The starting design is a 63-residue minibinder that lays its four strands against the protein component of ribonuclease P from a Gammaproteobacteria bacterium.

Target: MAACSWGTLGEADSPGGVQTTSSMATQSFGKDRRLRSRAEFDPVFDQTQVRLSRRGIVMLARRNQLSRSRLGMVVPKKSLNLASDRSRLKRVIREAFRRDQTLHQGSGVDVVVLSRPGFRAKDSRALLLDLFGQLKQCFAALECG

Starting design: PPDIYYILYEDQDGNQMDEMVDSKEELKELLEEIKREGYDQSTVVIYLEQDGKYRRYYPEELQ

In silico complex, binder last:
Amino acid sequence: MAACSWGTLGEADSPGGVQTTSSMATQSFGKDRRLRSRAEFDPVFDQTQVRLSRRGIVMLARRNQLSRSRLGMVVPKKSLNLASDRSRLKRVIREAFRRDQTLHQGSGVDVVVLSRPGFRAKDSRALLLDLFGQLKQCFAALECG
Amino acid sequence: PPDIYYILYEDQDGNQMDEMVDSKEELKELLEEIKREGYDQSTVVIYLEQDGKYRRYYPEELQ
Repeated sequence: MAACSWGTLGEADSPGGVQTTSSMATQSFGKDRRLRSRAEFDPVFDQTQVRLSRRGIVMLARRNQLSRSRLGMVVPKKSLNLASDRSRLKRVIREAFRRDQTLHQGSGVDVVVLSRPGFRAKDSRALLLDLFGQLKQCFAALECG
Repeated sequence: PPDIYYILYEDQDGNQMDEMVDSKEELKELLEEIKREGYDQSTVVIYLEQDGKYRRYYPEELQ
């Protein structure tokens, strides 16, 4: 069940585009594609536009005012006890985020993916692919409505 | 379903630390531990999950 809310998304705030320090920025998942500070996390939690939840994974998202999408991950030890499992989940999330072509075209989206108590790591790749697919459908619906 | 508190903060090296507790008592204990360990208090943020909704949670609410 997608919880979509209406909002006017601002286009990129600079016509010159995003300046990168790397000639290969589009080929890697760099720090400019991560949510890192509370100032970056807060709007996604407080002003969520799309909220998806399935089998212990929650995806929160909103349009940003950038020409790029960013990913935040919250995978607490209590949700997934083994460090190797947490690392594997984070890798699956990053891969799903990075490889989604439509998520990175046009106006940017800030996405937070978090694991809740009781989450089981099995089948997480399929789960994340489905959730990112639903996320795109929700934003398309918001913009066509 | 119980209220869930997600706590994000940075360790001494600037790495993101993620913690989760499901009671105000555990939250108080965790916040005191973070302070005792000398971590930068300005990086601490709490999000409350309640009935499938999320909001910023402020330590002053722990009264």

The binder's first two strands meet the target around Met73 to Pro76, while its third and fourth cover Phe41, Asp42 and Phe45 on a target helix. Every structure and every effect on binding described here is predicted by computation, not measured.

## Mutant 1

How does I4V+L8Q+V21I, in the first two strands, compare with the start?

Result: Predicted affinity falls sharply, and no reliable complex emerges. Binder Leu8 had rested against target Phe41 and Val74, a greasy patch that may suit polar glutamine poorly. Trimming Ile4 beside target Pro117, or enlarging Val21 near target Lys78, could also contribute.

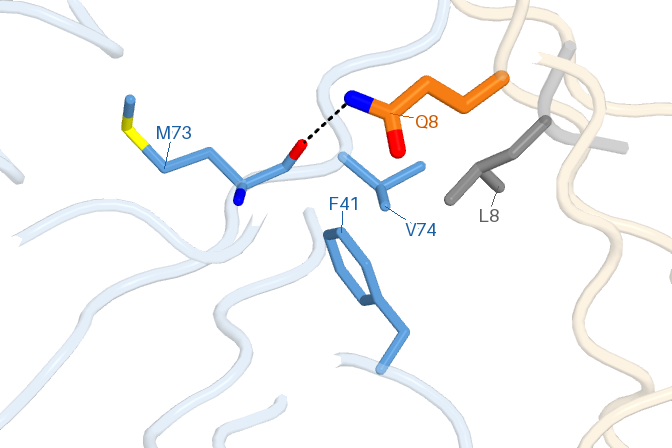
L8Q near Phe41, Met73 and Val74, with the old side chain gray, the new one orange and target residues blue. Here and below, any dashes link polar atoms that lie close in one sampled model; the discussion ignores those that don't recur across predictions.

## Mutant 2

What about larger aromatics, with V21Y+Y54W+R55Y?

Result: The mutant badly underperforms in silico and cannot be placed with confidence. Binder Tyr54 had nestled among target Phe45, Val58 and Leu60, where tryptophan may be too bulky. The other two positions only grazed the target, but cannot be ruled out.

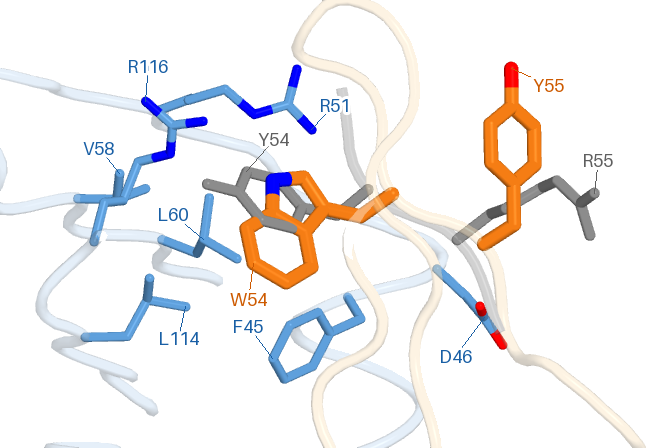
Y54W and R55Y with target Phe45, Asp46, Val58 and Leu60.

## Mutant 3

What follows when Q16E turns an amide in strand 2 into an acid?

Result: This change is expected to reduce affinity greatly. Binder Gln16 hydrogen-bonds to the backbone of target Met73, whereas glutamate merely brushes target Leu35 and Arg36. The likely reason is that glutamine's side chain can donate a hydrogen bond and a carboxylate cannot.

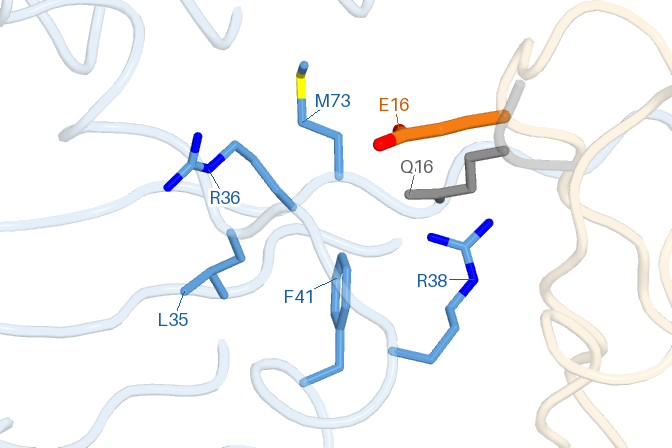
Q16E with target Leu35, Arg36 and Met73.

## Mutant 4

How do two leucines fare, in V44L+R56L?

Result: The mutant is predicted to bind far more weakly. Leucine at 56 still touches target Asp42, but gives up the salt bridge there and the backbone hydrogen bond to target Asp46. Binder positions 42 and 44 lose their backbone bonds to target Arg38, and binder Tyr47 its hydrogen bonds to Asp42. New salt bridges from binder Glu10 to target Arg34 and Arg36 apparently cannot compensate.

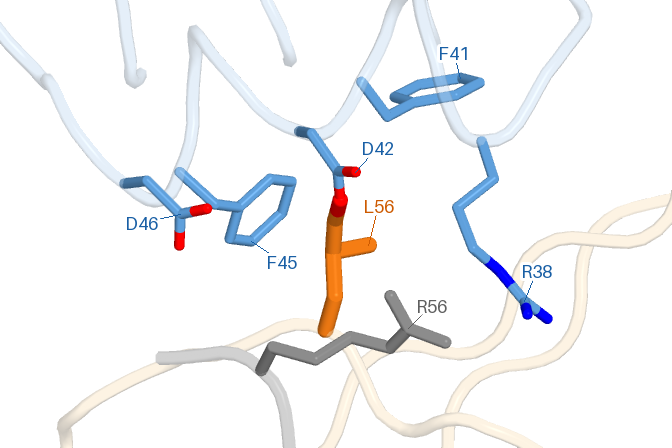
R56L with target Arg38, Asp42 and Asp46.

## Mutant 5

What does Y9F+D22Y do in strand 1 and the loop after strand 2?

Result: Predicted affinity increases, making this the current lead. Binder Asp22 had no lasting partner, but tyrosine reaches target Pro117, and aromatic rings sit well against proline. Binder Met20 also gains a backbone hydrogen bond to target Lys78 while leaving Ser79. Position 9 stays off the interface, so Tyr22 is the likelier cause, though neither change is tested alone.

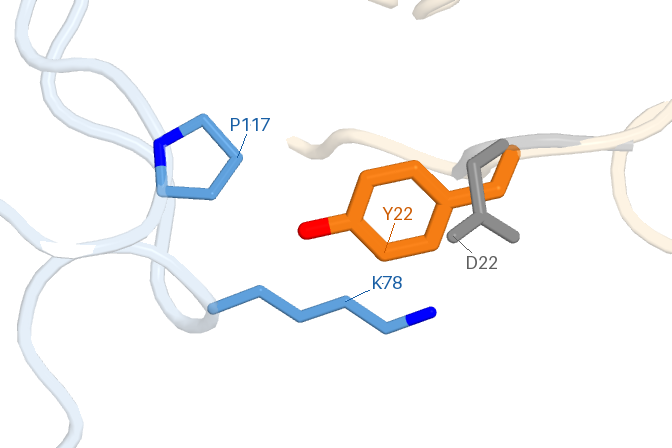
D22Y with target Lys78 and Pro117, the old binder laid onto the new pose.

## Mutant 6

What happens when E49Q removes a charge from strand 3?

Result: Predicted affinity decreases steeply. Binder Glu49 forms a salt bridge with target Arg116, which neutral glutamine hardly reaches. Binder Ile4 and Tyr22 also slip off target Pro117, suggesting that the charge pair holds this whole edge in place.

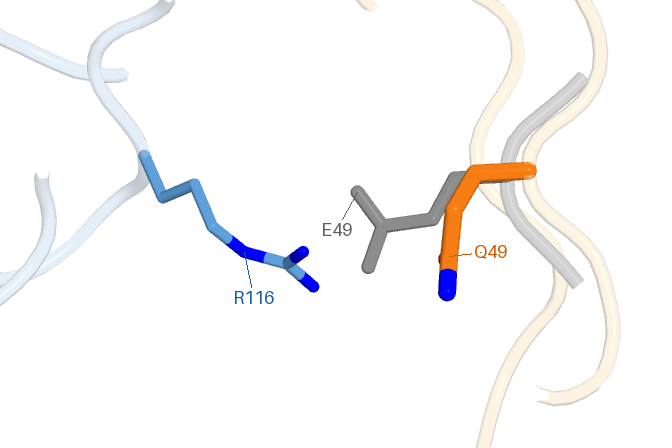
E49Q with target Arg116.

## Mutant 7

How does M20L, a swap of hydrophobic residues in strand 2, turn out?

Result: It outperforms the current lead in silico and replaces it. Leucine keeps contact with target Pro76, Lys78 and Pro117, but drops Arg116 and the backbone bond to Lys78. The contacts do not explain the gain; perhaps a less flexible side chain costs less to immobilize.

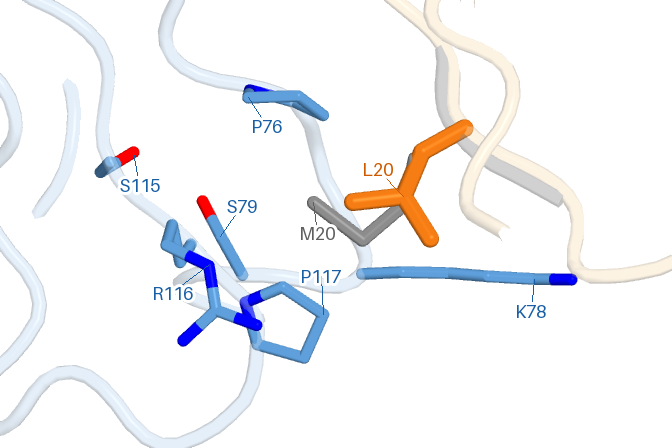
M20L with target Pro76, Lys78, Arg116 and Pro117.

## Mutant 8

What comes of V44I+V45A+R55H, in and around the last two strands?

Result: Together they are expected to enhance affinity, and all three are carried forward. Binder Ile44 keeps the backbone bond to target Arg38, Ala45 still lies against that arginine, and His55 only skims target Phe45 and Asp46. Binder Leu20 regains the backbone bond to target Lys78, so a subtle reseating may be responsible.

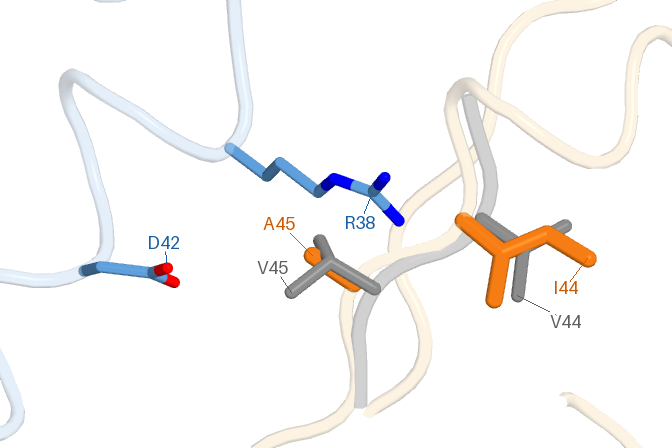
V45A and V44I with target Arg38 and Asp42.

## Mutant 9

Where does I4S+L20E+P59G leave the design?

Result: It is predicted to bind much more weakly, with no dependable placement. Binder Ile4 and Leu20 had both touched target Pro117, and polar replacements plausibly spoil that nonpolar contact. Glycine at 59, away from the interface, might also loosen the fold.

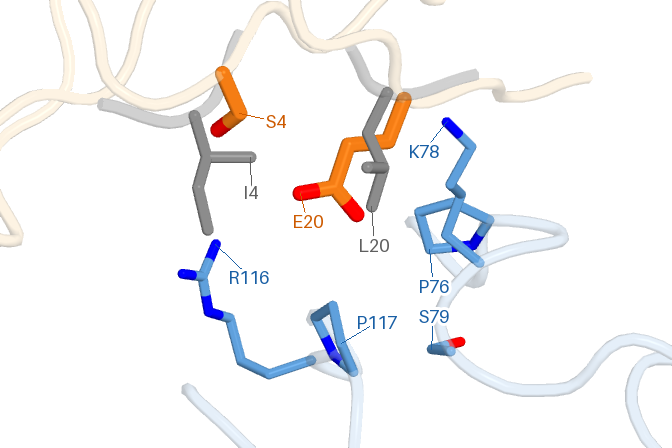
L20E and I4S with target Pro76, Lys78 and Pro117.

## Mutant 10

And if three polar residues are exchanged, in D18M+S42H+R56Q?

Result: A large drop in affinity is predicted, and the binding arrangement becomes uncertain. Methionine cannot reproduce binder Asp18's hydrogen bond to the backbone of target Val75, nor glutamine the salt bridge to target Asp42. Histidine may also disturb the loop bonded to target Arg38. The blame cannot be divided.

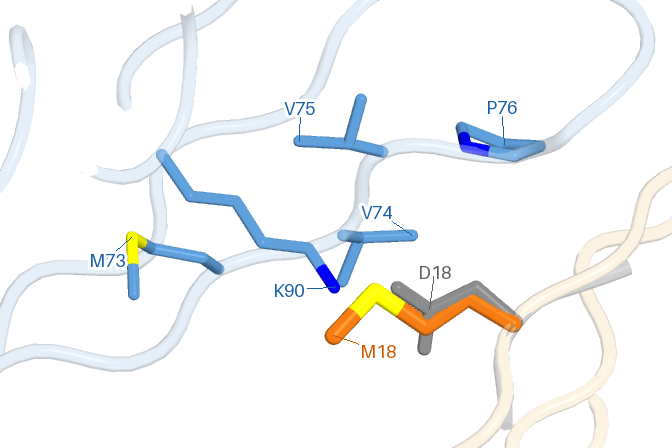
D18M with target Val74, Val75 and Pro76.

## Mutant 11

What if A45V restores the original residue in strand 3?

Result: The mutant underperforms the current lead in silico. Both residues touch target Arg38, but with valine, binder Arg56 loses its backbone bond to target Asp46. The smaller alanine probably lets the sheet settle closer to the target helix.

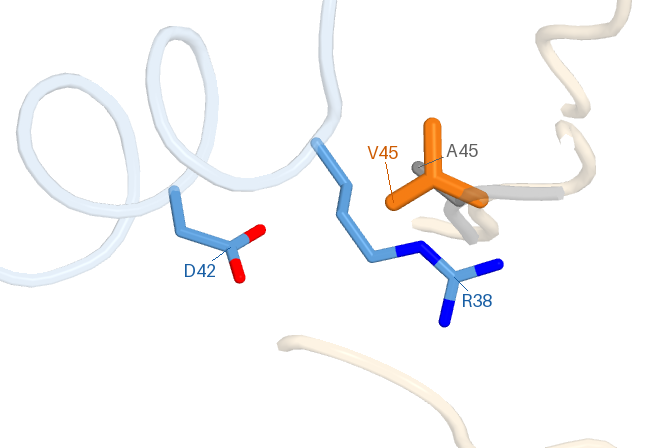
A45V with target Arg38 and Asp42.

## Mutant 12

Does it matter which basic residue strand 4 carries, as R56K tests?

Result: Predicted affinity is essentially unchanged, and the current lead stays. Lysine preserves the salt bridge to target Asp42 and the backbone bond to Asp46, and likewise sits near positively charged Arg38. The charge seems to count more than the group bearing it.

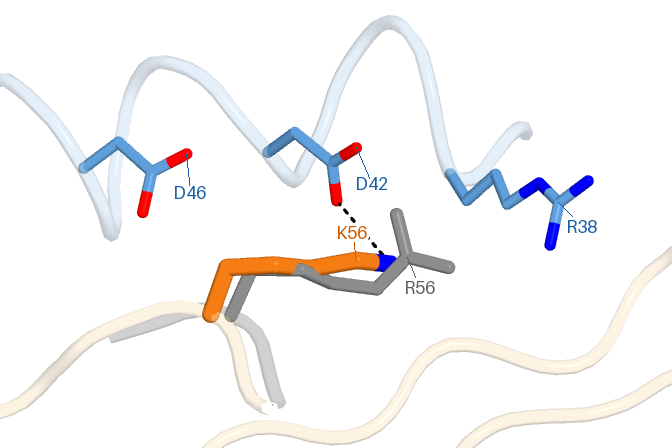
R56K with target Arg38, Asp42 and Asp46.

## Mutant 13

What is the effect of Y6M, which exchanges a ring in strand 1 for a flexible chain?

Result: The mutant is predicted to bind far more weakly. Binder Tyr6 spans target Pro76 and Leu114, while methionine meets Phe45 and Val74 instead. Binder Ile4, Asp18 and Tyr47 each lose contact with a target neighbour, which suggests that the ring organizes the surrounding interface.

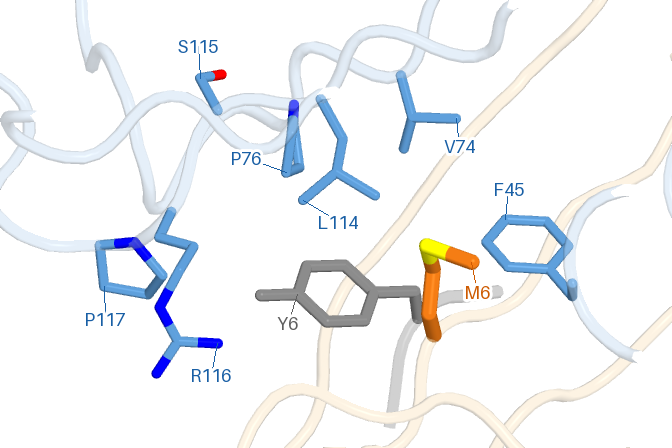
Y6M with target Phe45, Val74, Pro76 and Leu114.

## Mutant 14

How does G52E behave in the loop before strand 4?

Result: It performs about equally in silico and is not kept. Either residue bonds to target Arg51 through its own backbone, and glutamate adds no salt bridge, so the side chain probably matters little.

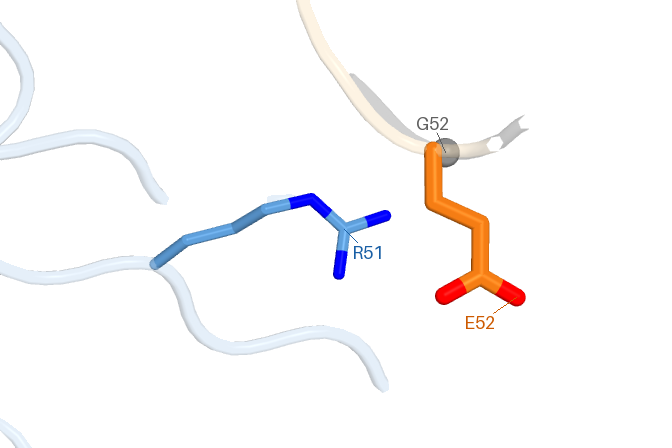
G52E with target Arg51.

## Mutant 15

What does Y47M do in strand 3?

Result: It is expected to reduce affinity substantially. Binder Tyr47 lies against target Phe41 and Phe45 and hydrogen-bonds to Asp42. Methionine, lacking both ring and hydroxyl, keeps only Phe45 and adds Leu114. New salt bridges appear elsewhere, but binder Ile44 releases target Arg38 and binder Tyr54 leaves Phe45, as though the helix has lost its support.

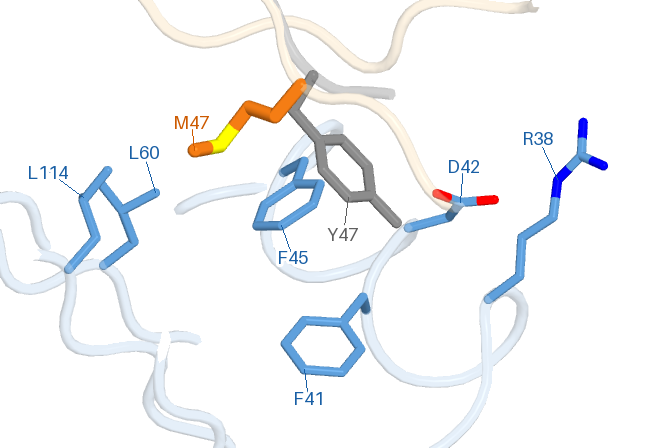
Y47M with target Phe41, Asp42, Phe45 and Leu114.

## Mutant 16

How does L8A+E26L+Y47W, spread over two strands and the helix, compare?

Result: Predicted affinity decreases, so the current lead stands. Binder Trp47 retains both target phenylalanines and the hydrogen bond to Asp42, but Ala8 no longer reaches target Phe41 or Val74. Binder Arg56 moves its salt bridge from Asp42 to Asp46, while position 26 makes no stable contact. A gap at position 8 is a plausible cause, though unproven.

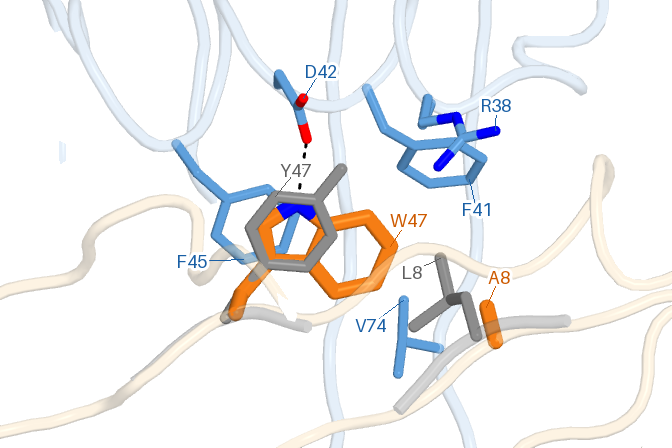
Y47W and L8A with target Phe41, Asp42, Phe45 and Val74.

## What the target wants

The best design is mutant 8, carrying Y9F+M20L+D22Y+V44I+V45A+R55H. It is predicted to bind far more tightly than the start, with a confidently modelled interface.

Final design: PPDIYYILFEDQDGNQMDELVYSKEELKELLEEIKREGYDQSTIAIYLEQDGKYHRYYPEELQ

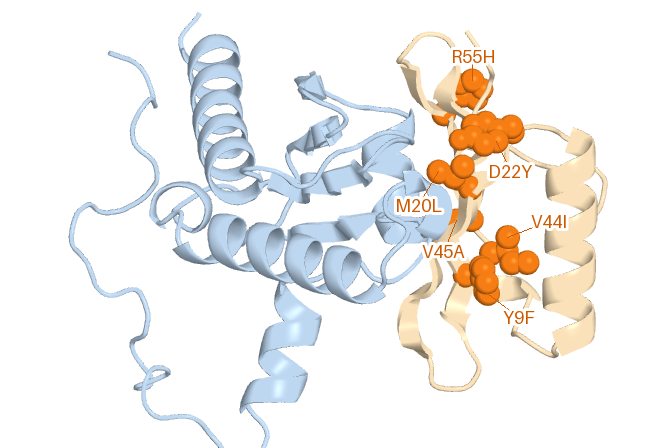
The final complex, with the target pale blue, the binder pale orange and side chains that differ from the start as orange spheres.

The predictions favor an aromatic core: binder Tyr6 against target Pro76 and Leu114, and Tyr47 against target Phe41, Asp42 and Phe45. Around it they favor a hydrogen-bond donor at 16 for target Met73, an acid at 49 for target Arg116, arginine or lysine at 56 for target Asp42, leucine at 20 and small alanine at 45.

Combined changes suggest, less firmly, keeping binder Ile4, Leu8, Asp18, Tyr22 and Tyr54. The predictions disfavor methionine in place of Tyr6 or Tyr47, an acid at 16, and removing the charge at 49 or, probably, at 56. Salt bridges gained elsewhere do not appear to make up for disturbing this central network.